# Editing a minibinder against an antirestriction protein

The target was an antirestriction protein from an uncultured Hyphomonas species, possibly a single domain of it.

Target sequence: METSIITKTRVQEAERLGFLPRQAGADYLRFESLVFHIMDKASPDYSGGYWDFCSLSNGGFFIAPASDDRFTMHWDLNYFEGEMSAEAAGIAVCLLVLGNLSFESANPQHMAEKFYALREFAADHAEASAIFGFID

Starting minibinder, 68 residues: EKFMYPDLELPYLNEDGTELLVKPKFATKDGKIVDPDFDYPVTEEELYDPDEVVKVKEKIIEIGEKLQ

Backbone model:
């Protein structure tokens, strides 16, 4: 049997400031701004806060609220409504943003590569159904 | 209270079109967003070279902490 297990590693505090520039490249400011904006729009339970950054063993990454809370997530464009853990919500929002940036950004090929790397991780996530419902 | 990460909004030009500026917001570990309401002048190199952006973010954090 062949399965590729993708592991996540939480980025330590000392490594946070350079993480998004290295992972998202030339579009990192747009990525960061869009992620926070979309999370704020998507969830009435979100009121700001600290986010964890995670690298993935396949070269992908994501960011997610540092919270044990679950978030109600709405997305009007596809009429999604569902509940997610903070990690799942972060993955879902990052996938949406990476997907959008793969069409309109300074380096769309890089954004597409990061999108598919994160998507591969999300496909085996316990909350995959909610994540993929949100970004549909 | 130390700020953990400046949320750098998209850069914009000043009224004269001579300087790029960012207006940072911060998150604290306890989940509070802090907006110290200042603009910081940056260059494209400072924003898009990963080594330079770390230095700029460190300066921005230091200024934001002093304003609180």
């Amino acid at each position: 049997m062949e399965t590729s297990i993708i592991t996540k590693t939480r980025v330590q505090e000392a490594e946070r400031l350079g993480f998004l520039p290295r992972q998202a490249g030339a579009d990192y400011l747009r990525f960061e701004s869009l992620v926070f904006h979309i999370m704020d729009k998507a969830s009435p339970d979100y009121s700001g806060g600290y986010w964890d950054f995670c690298s993935l063993s396949n070269g992908g990454f994501f960011i997610a609220p540092a919270s044990d809370d679950r978030f109600t997530m709405h997305w009007d464009l596809n009429y999604f409504e569902g509940e997610m853990s903070a990690e799942a919500a972060g993955i879902a929002v990052c996938l949406l943003v990476l997907g959008n940036l793969s069409f309109e950004s300074a380096n769309p090929q890089h954004m597409a590569e990061k999108f598919y790397a994160l998507r591969e991780f999300a496909a085996d996530h316990a909350e995959a159904s909610a994540i993929f419902g949100f970004i549909d | 209270e130390k700020f953990m990460y400046p949320d750098l909004e998209l850069p914009y030009l000043n009224e004269d079109g001579t300087e790029l500026l960012v207006k940072p917001k911060f998150a604290t570990k306890d989940g509070k967003i802090v907006d110290p309401d200042f603009d910081y002048p940056v260059t494209e190199e400072e924003l898009y070279d990963p080594d330079e952006v770390v230095k700029v973010k460190e300066k921005i954090i230091e200024i934001g902490e002093k304003l609180q």

All structures, and all gains, losses and ties described here, were computed rather than measured.

1. The first candidate, K57V in the binder's second helix, was predicted to be deleterious. Binder Lys57 had rested against target Leu17 and hydrogen-bonded to its backbone. Valine is shorter and its side chain cannot donate that bond, a plausible cost, though the candidate could not be placed reliably on the target. The starting design was retained.

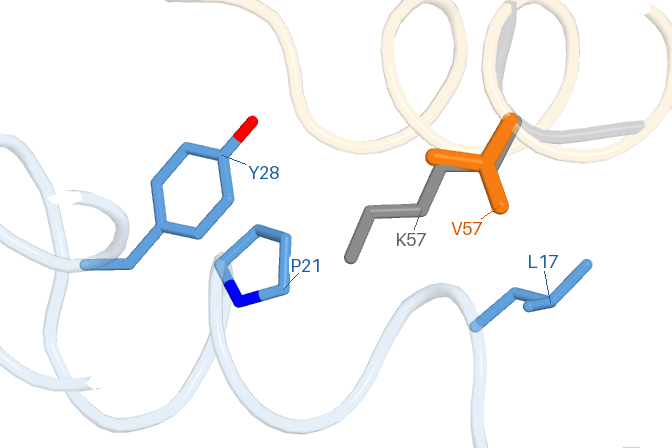
K57V overlaid on the earlier pose, with the old side chain in gray, the new one in orange, and target Leu17, Pro21 and Tyr28 in blue. Throughout, dashed lines are the polar contacts of just the one model drawn; some don't hold up in repeat predictions, and the text doesn't count them.

2. With M4E in the first strand and L47I in the first helix, predicted affinity was much higher. Binder Met4 had touched target Glu13 and Tyr50, whereas Glu4 lay against Tyr50 and formed a salt bridge with target Arg16. Binder Ile47 preserved a backbone hydrogen bond to target Tyr28 but lost leucine's contact with target Leu29. The new charge pair seemed the likelier benefit, although the edits were not separated. Both were carried forward.

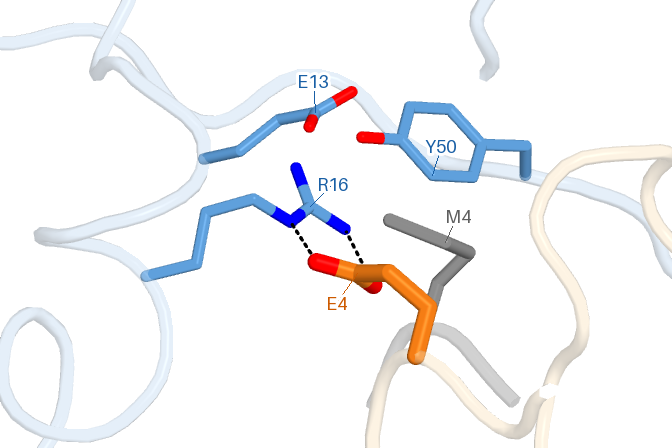
M4E with target Glu13, Arg16 and Tyr50.

3. The loop edit E9A, combined with E58K in the second helix, was predicted to be neutral. Binder position 9 only grazed target Leu29, as either glutamate or alanine. Binder Lys58 made fuller contact with target Leu17 than Glu58 had, but the pair brought no net gain and was set aside.

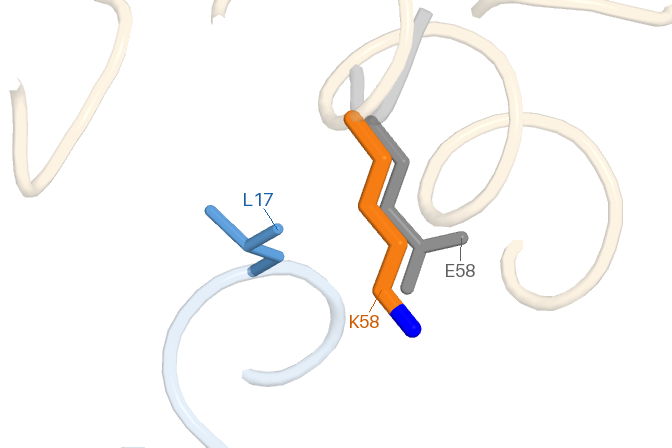
E58K beside target Leu17.

4. D51N and I61F, both in the second helix, were predicted to be highly damaging together. Binder Asp51 had formed a salt bridge with target Arg22, and binder Ile61 had leaned on target Leu17. No dependable binding arrangement emerged, so the lost charge and crowding by the larger ring remained only possible explanations. Neither edit was kept.

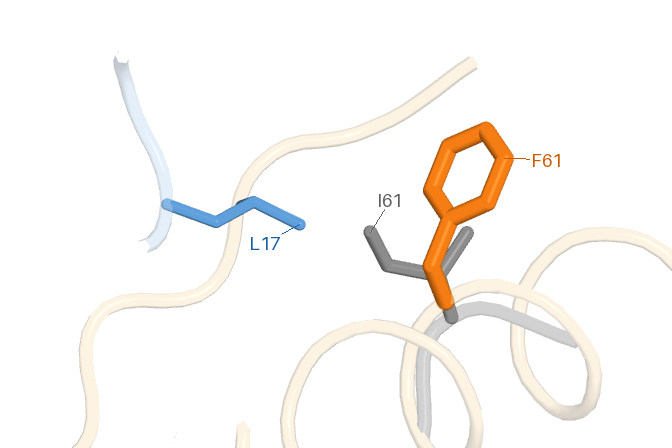
I61F superimposed on the earlier pose, near target Leu17.

5. A candidate with E4Y and P6V in the first strand was expected to be a much weaker binder and was dropped. Binder Tyr4 hydrogen-bonded to target Glu13 but gave up target Arg16 and Tyr50. Binder Val6 reached target Phe36, where proline had only skimmed target Leu17. Elsewhere, binder Ile33 met target Gly49, but binder Tyr5, Leu8 and Tyr48 lost contacts. The new interactions apparently could not replace the salt bridge and the original packing.

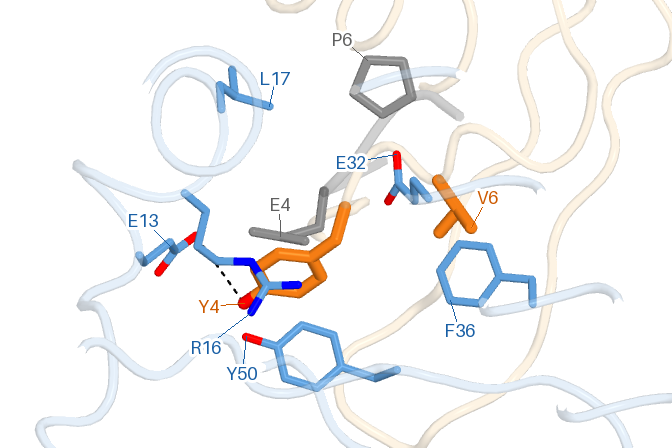
E4Y and P6V with target Glu13, Arg16, Leu17, Phe36 and Tyr50.

6. Pairing P6A with V54E lowered predicted affinity sharply, and neither was adopted. Binder Val54, in the second helix, had sat against target Leu17, which binder Pro6 also brushed. The new complex was too uncertain to interpret, but a charge beside leucine would probably be costly, and removing proline might also have loosened the first strand.

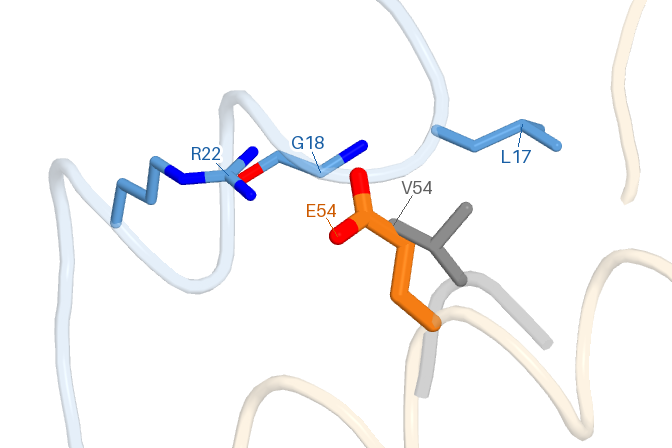
V54E laid over the earlier pose, with target Leu17, Gly18 and Arg22.

7. D7N in the first strand, together with E58K, was predicted to be beneficial. Binder Asp7 had touched target Phe36 while sitting close to the similarly charged target Glu32. Asparagine kept the ring contact without that repulsion, and binder Lys58 again settled against target Leu17. Since E58K had been part of a neutral pair earlier, charge relief was the more plausible cause, though D7N was never tried alone. Both edits joined the best design so far.

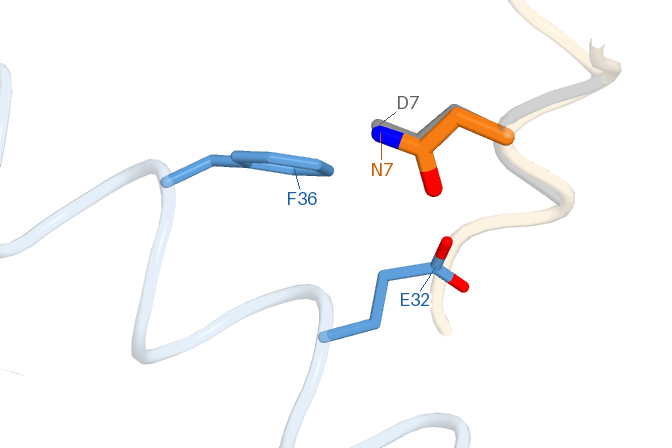
D7N with target Glu32 and Phe36.

8. D49N, in the loop between the helices, was predicted to be advantageous and was carried forward. Neither side chain made a lasting contact with the target, so direct contacts did not explain the gain. Elsewhere, binder Gly31 acquired a backbone-to-backbone hydrogen bond with target Gly49. A subtle repositioning, or less negative charge facing an acidic target, might have contributed.

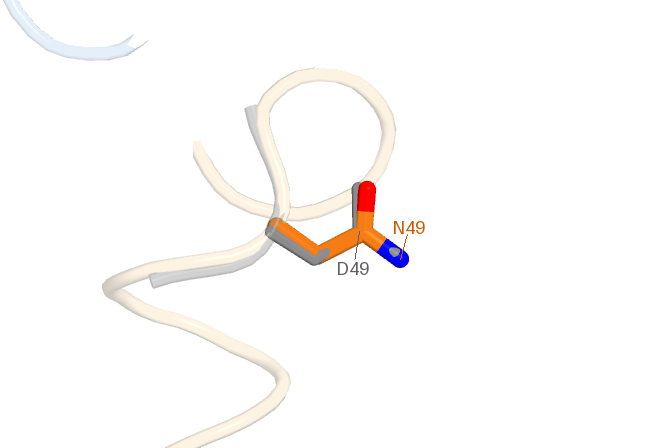
D49N, with no target residue near enough to be shown.

9. The second-helix edits V53I and K57E were predicted to be strongly deleterious and were discarded. Binder Val53 had contacted target Pro21, while binder Lys57 had bonded to the backbone of target Leu17. The candidate's placement was unresolved, but glutamate cannot replace lysine as a hydrogen-bond donor, and isoleucine might have been too bulky.

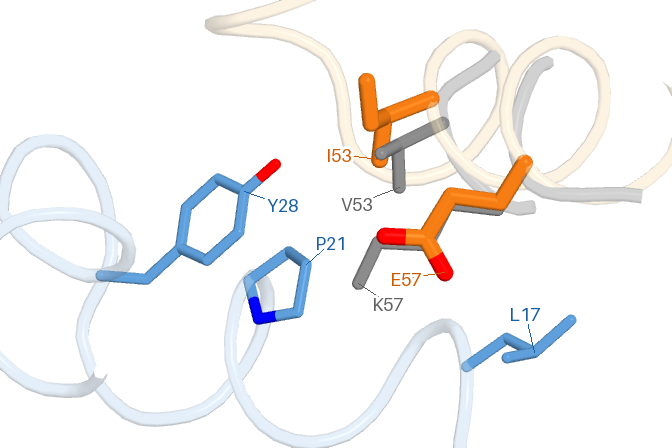
V53I and K57E overlaid on the earlier pose, with target Leu17, Pro21 and Tyr28.

10. Predicted affinity was far lower with E9L and I61Q, so the best design so far stood. Binder Glu9 had scarcely reached target Leu29, whereas binder Ile61 had given target Leu17 a hydrophobic partner. Polar glutamine would probably suit that spot less well, although there was no trustworthy model of the complex to confirm it.

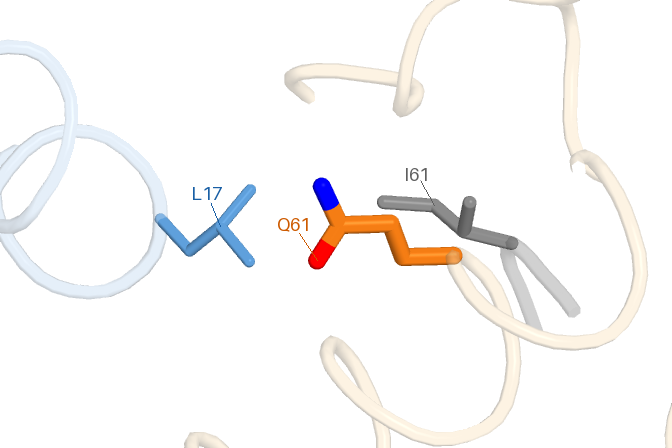
I61Q placed on the earlier pose, next to target Leu17.

11. Combining P50R with K57E was predicted to be severely damaging, and neither edit stayed. Binder Pro50, at the start of the second helix, had nestled against target Arg22, so arginine there risked charge repulsion. Glutamate again removed binder Lys57's donor for the target backbone. Either could have hurt, and the new contacts could not be established.

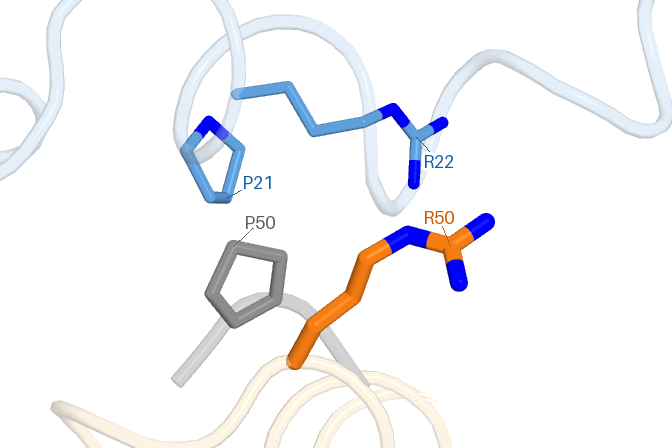
P50R superimposed on the earlier pose, with target Pro21 and Arg22.

12. The candidate carrying E9D and K57R was expected to be a far weaker binder and was rejected. Binder Asp9 traded a glancing contact with target Leu29 for a hydrogen bond to target Ser33. Binder Arg57 retained lysine's interactions with target Leu17 and added a salt bridge to target Glu32. However, binder Asn7 left target Phe36, and binder Tyr48 left target Leu29. The added polar bonds may have come at the expense of more useful packing.

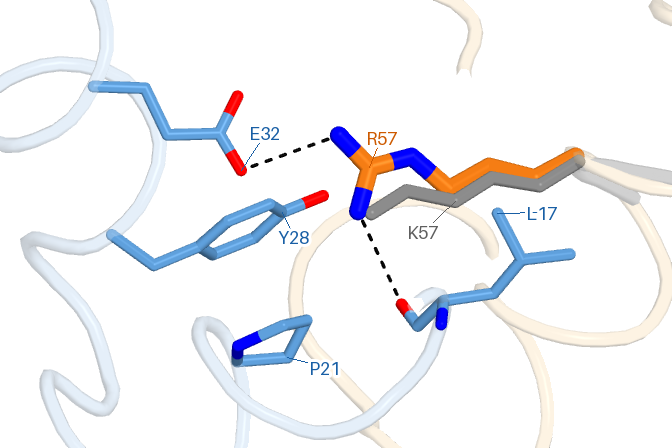
K57R with target Leu17, Pro21, Tyr28 and Glu32.

13. E4V with P6D gave a large drop in predicted affinity, and the pair was not kept. Binder Val4 still touched target Arg16 and Tyr50 but could not form the salt bridge. Binder position 6 went from brushing target Leu17 to brushing the acidic target Glu32. Despite new contacts from binder Asn7 and Ile33, binder Tyr5 lost its hold on target Glu32 and Phe53, suggesting that the strand fitted less well.

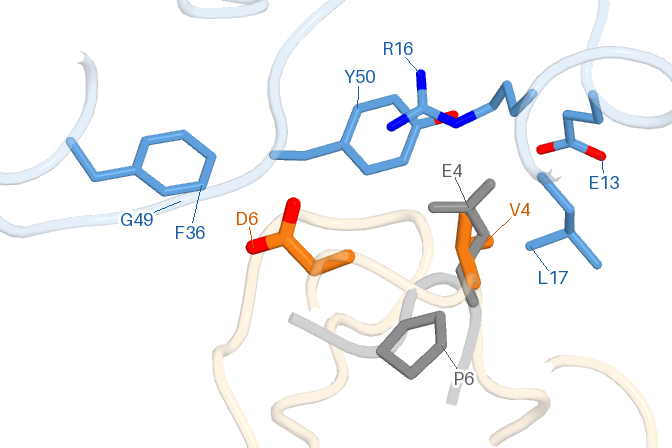
E4V and P6D with target Glu13, Arg16, Leu17 and Tyr50.

14. E4R alone was predicted to be highly deleterious, so Glu4 stayed. Binder Arg4 kept the contact with target Tyr50 but lost the packing and salt bridge with target Arg16. A regained bridge between binder Asp51 and target Arg22 did not compensate. This single edit suggested that pairing with Arg16 outweighed glutamate's unfavorable closeness to target Glu13.

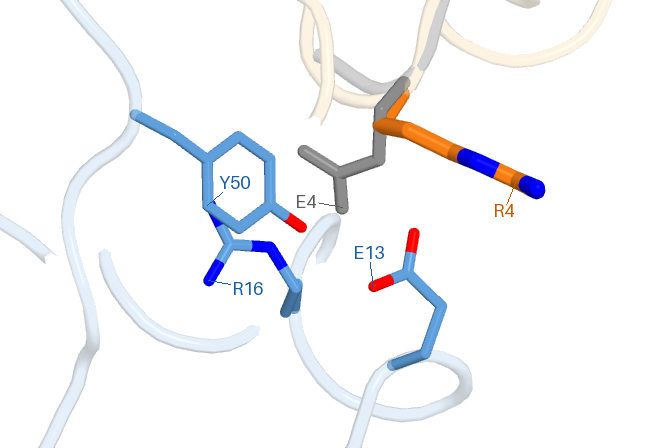
E4R with target Glu13, Arg16 and Tyr50.

15. The loop edit L10V, paired with K57I, was predicted to be very damaging and was not adopted. Binder Leu10 had spanned target Leu29 and Arg30, but the shorter valine reached only Arg30. Binder Ile57 touched target Leu17 without the hydrogen bond. Although other contacts appeared, binder Glu4 lost its bridge to target Arg16 and binder Tyr5 its bond to target Glu32, suggesting a wider shift of the interface.

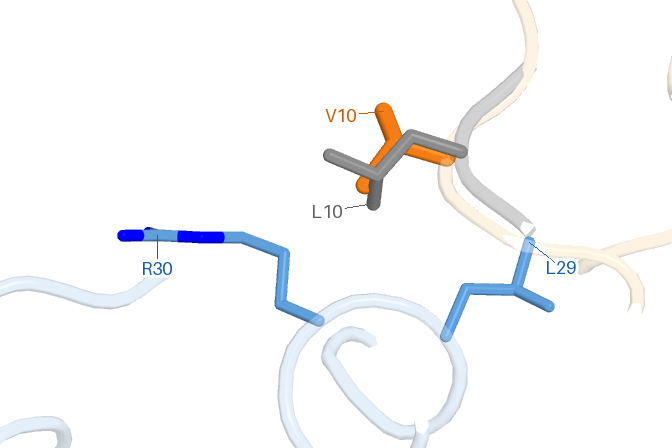
L10V with target Leu29 and Arg30.

16. With K57H alone, predicted affinity fell steeply, and the edit was discarded. No convincing complex was obtained. Histidine can donate a hydrogen bond, but its short, rigid side chain probably could not reproduce the way binder Lys57 lay along target Leu17 and reached its backbone.

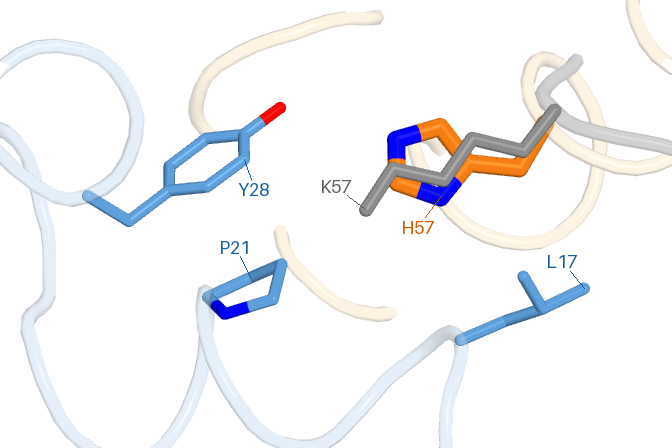
K57H laid over the earlier pose, with target Leu17, Pro21 and Tyr28.

The best design overall was candidate 8, carrying M4E, D7N, L47I, D49N and E58K. It was expected to be a much stronger binder than the starting design, and its interface was modelled with confidence.

Final sequence: EKFEYPNLELPYLNEDGTELLVKPKFATKDGKIVDPDFDYPVTEEEIYNPDEVVKVKKKIIEIGEKLQ

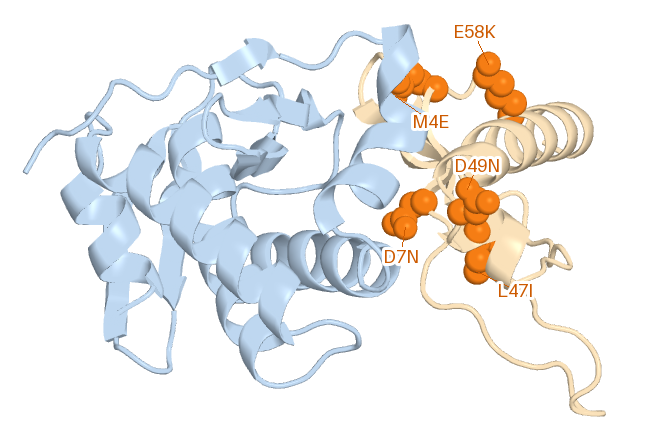
The whole final complex, with the target in pale blue, the binder in pale orange and side chains that differ from the start as orange spheres.

In the binder's first strand, the predictions favored glutamate at position 4 to pair with target Arg16, tyrosine at 5 to bond with target Glu32, and uncharged asparagine at 7 beside target Phe36. They favored surrounding target Leu17 with the binder's hydrophobic Val54 and Ile61 and its long Lys57 and Lys58 side chains. Binder Leu8, Leu10, Pro11 and Tyr48 covered target Leu29, binder Lys29 paired with target Glu13, and binder Gly31 and Ile47 added backbone hydrogen bonds.

The clearest things to avoid were replacing binder Glu4 or Lys57, since every candidate that did so had lower predicted affinity, even one with arginine at 57. Paired edits argued more tentatively against polar side chains at binder positions 54 and 61, and against replacing binder Pro6 or shortening binder Leu10.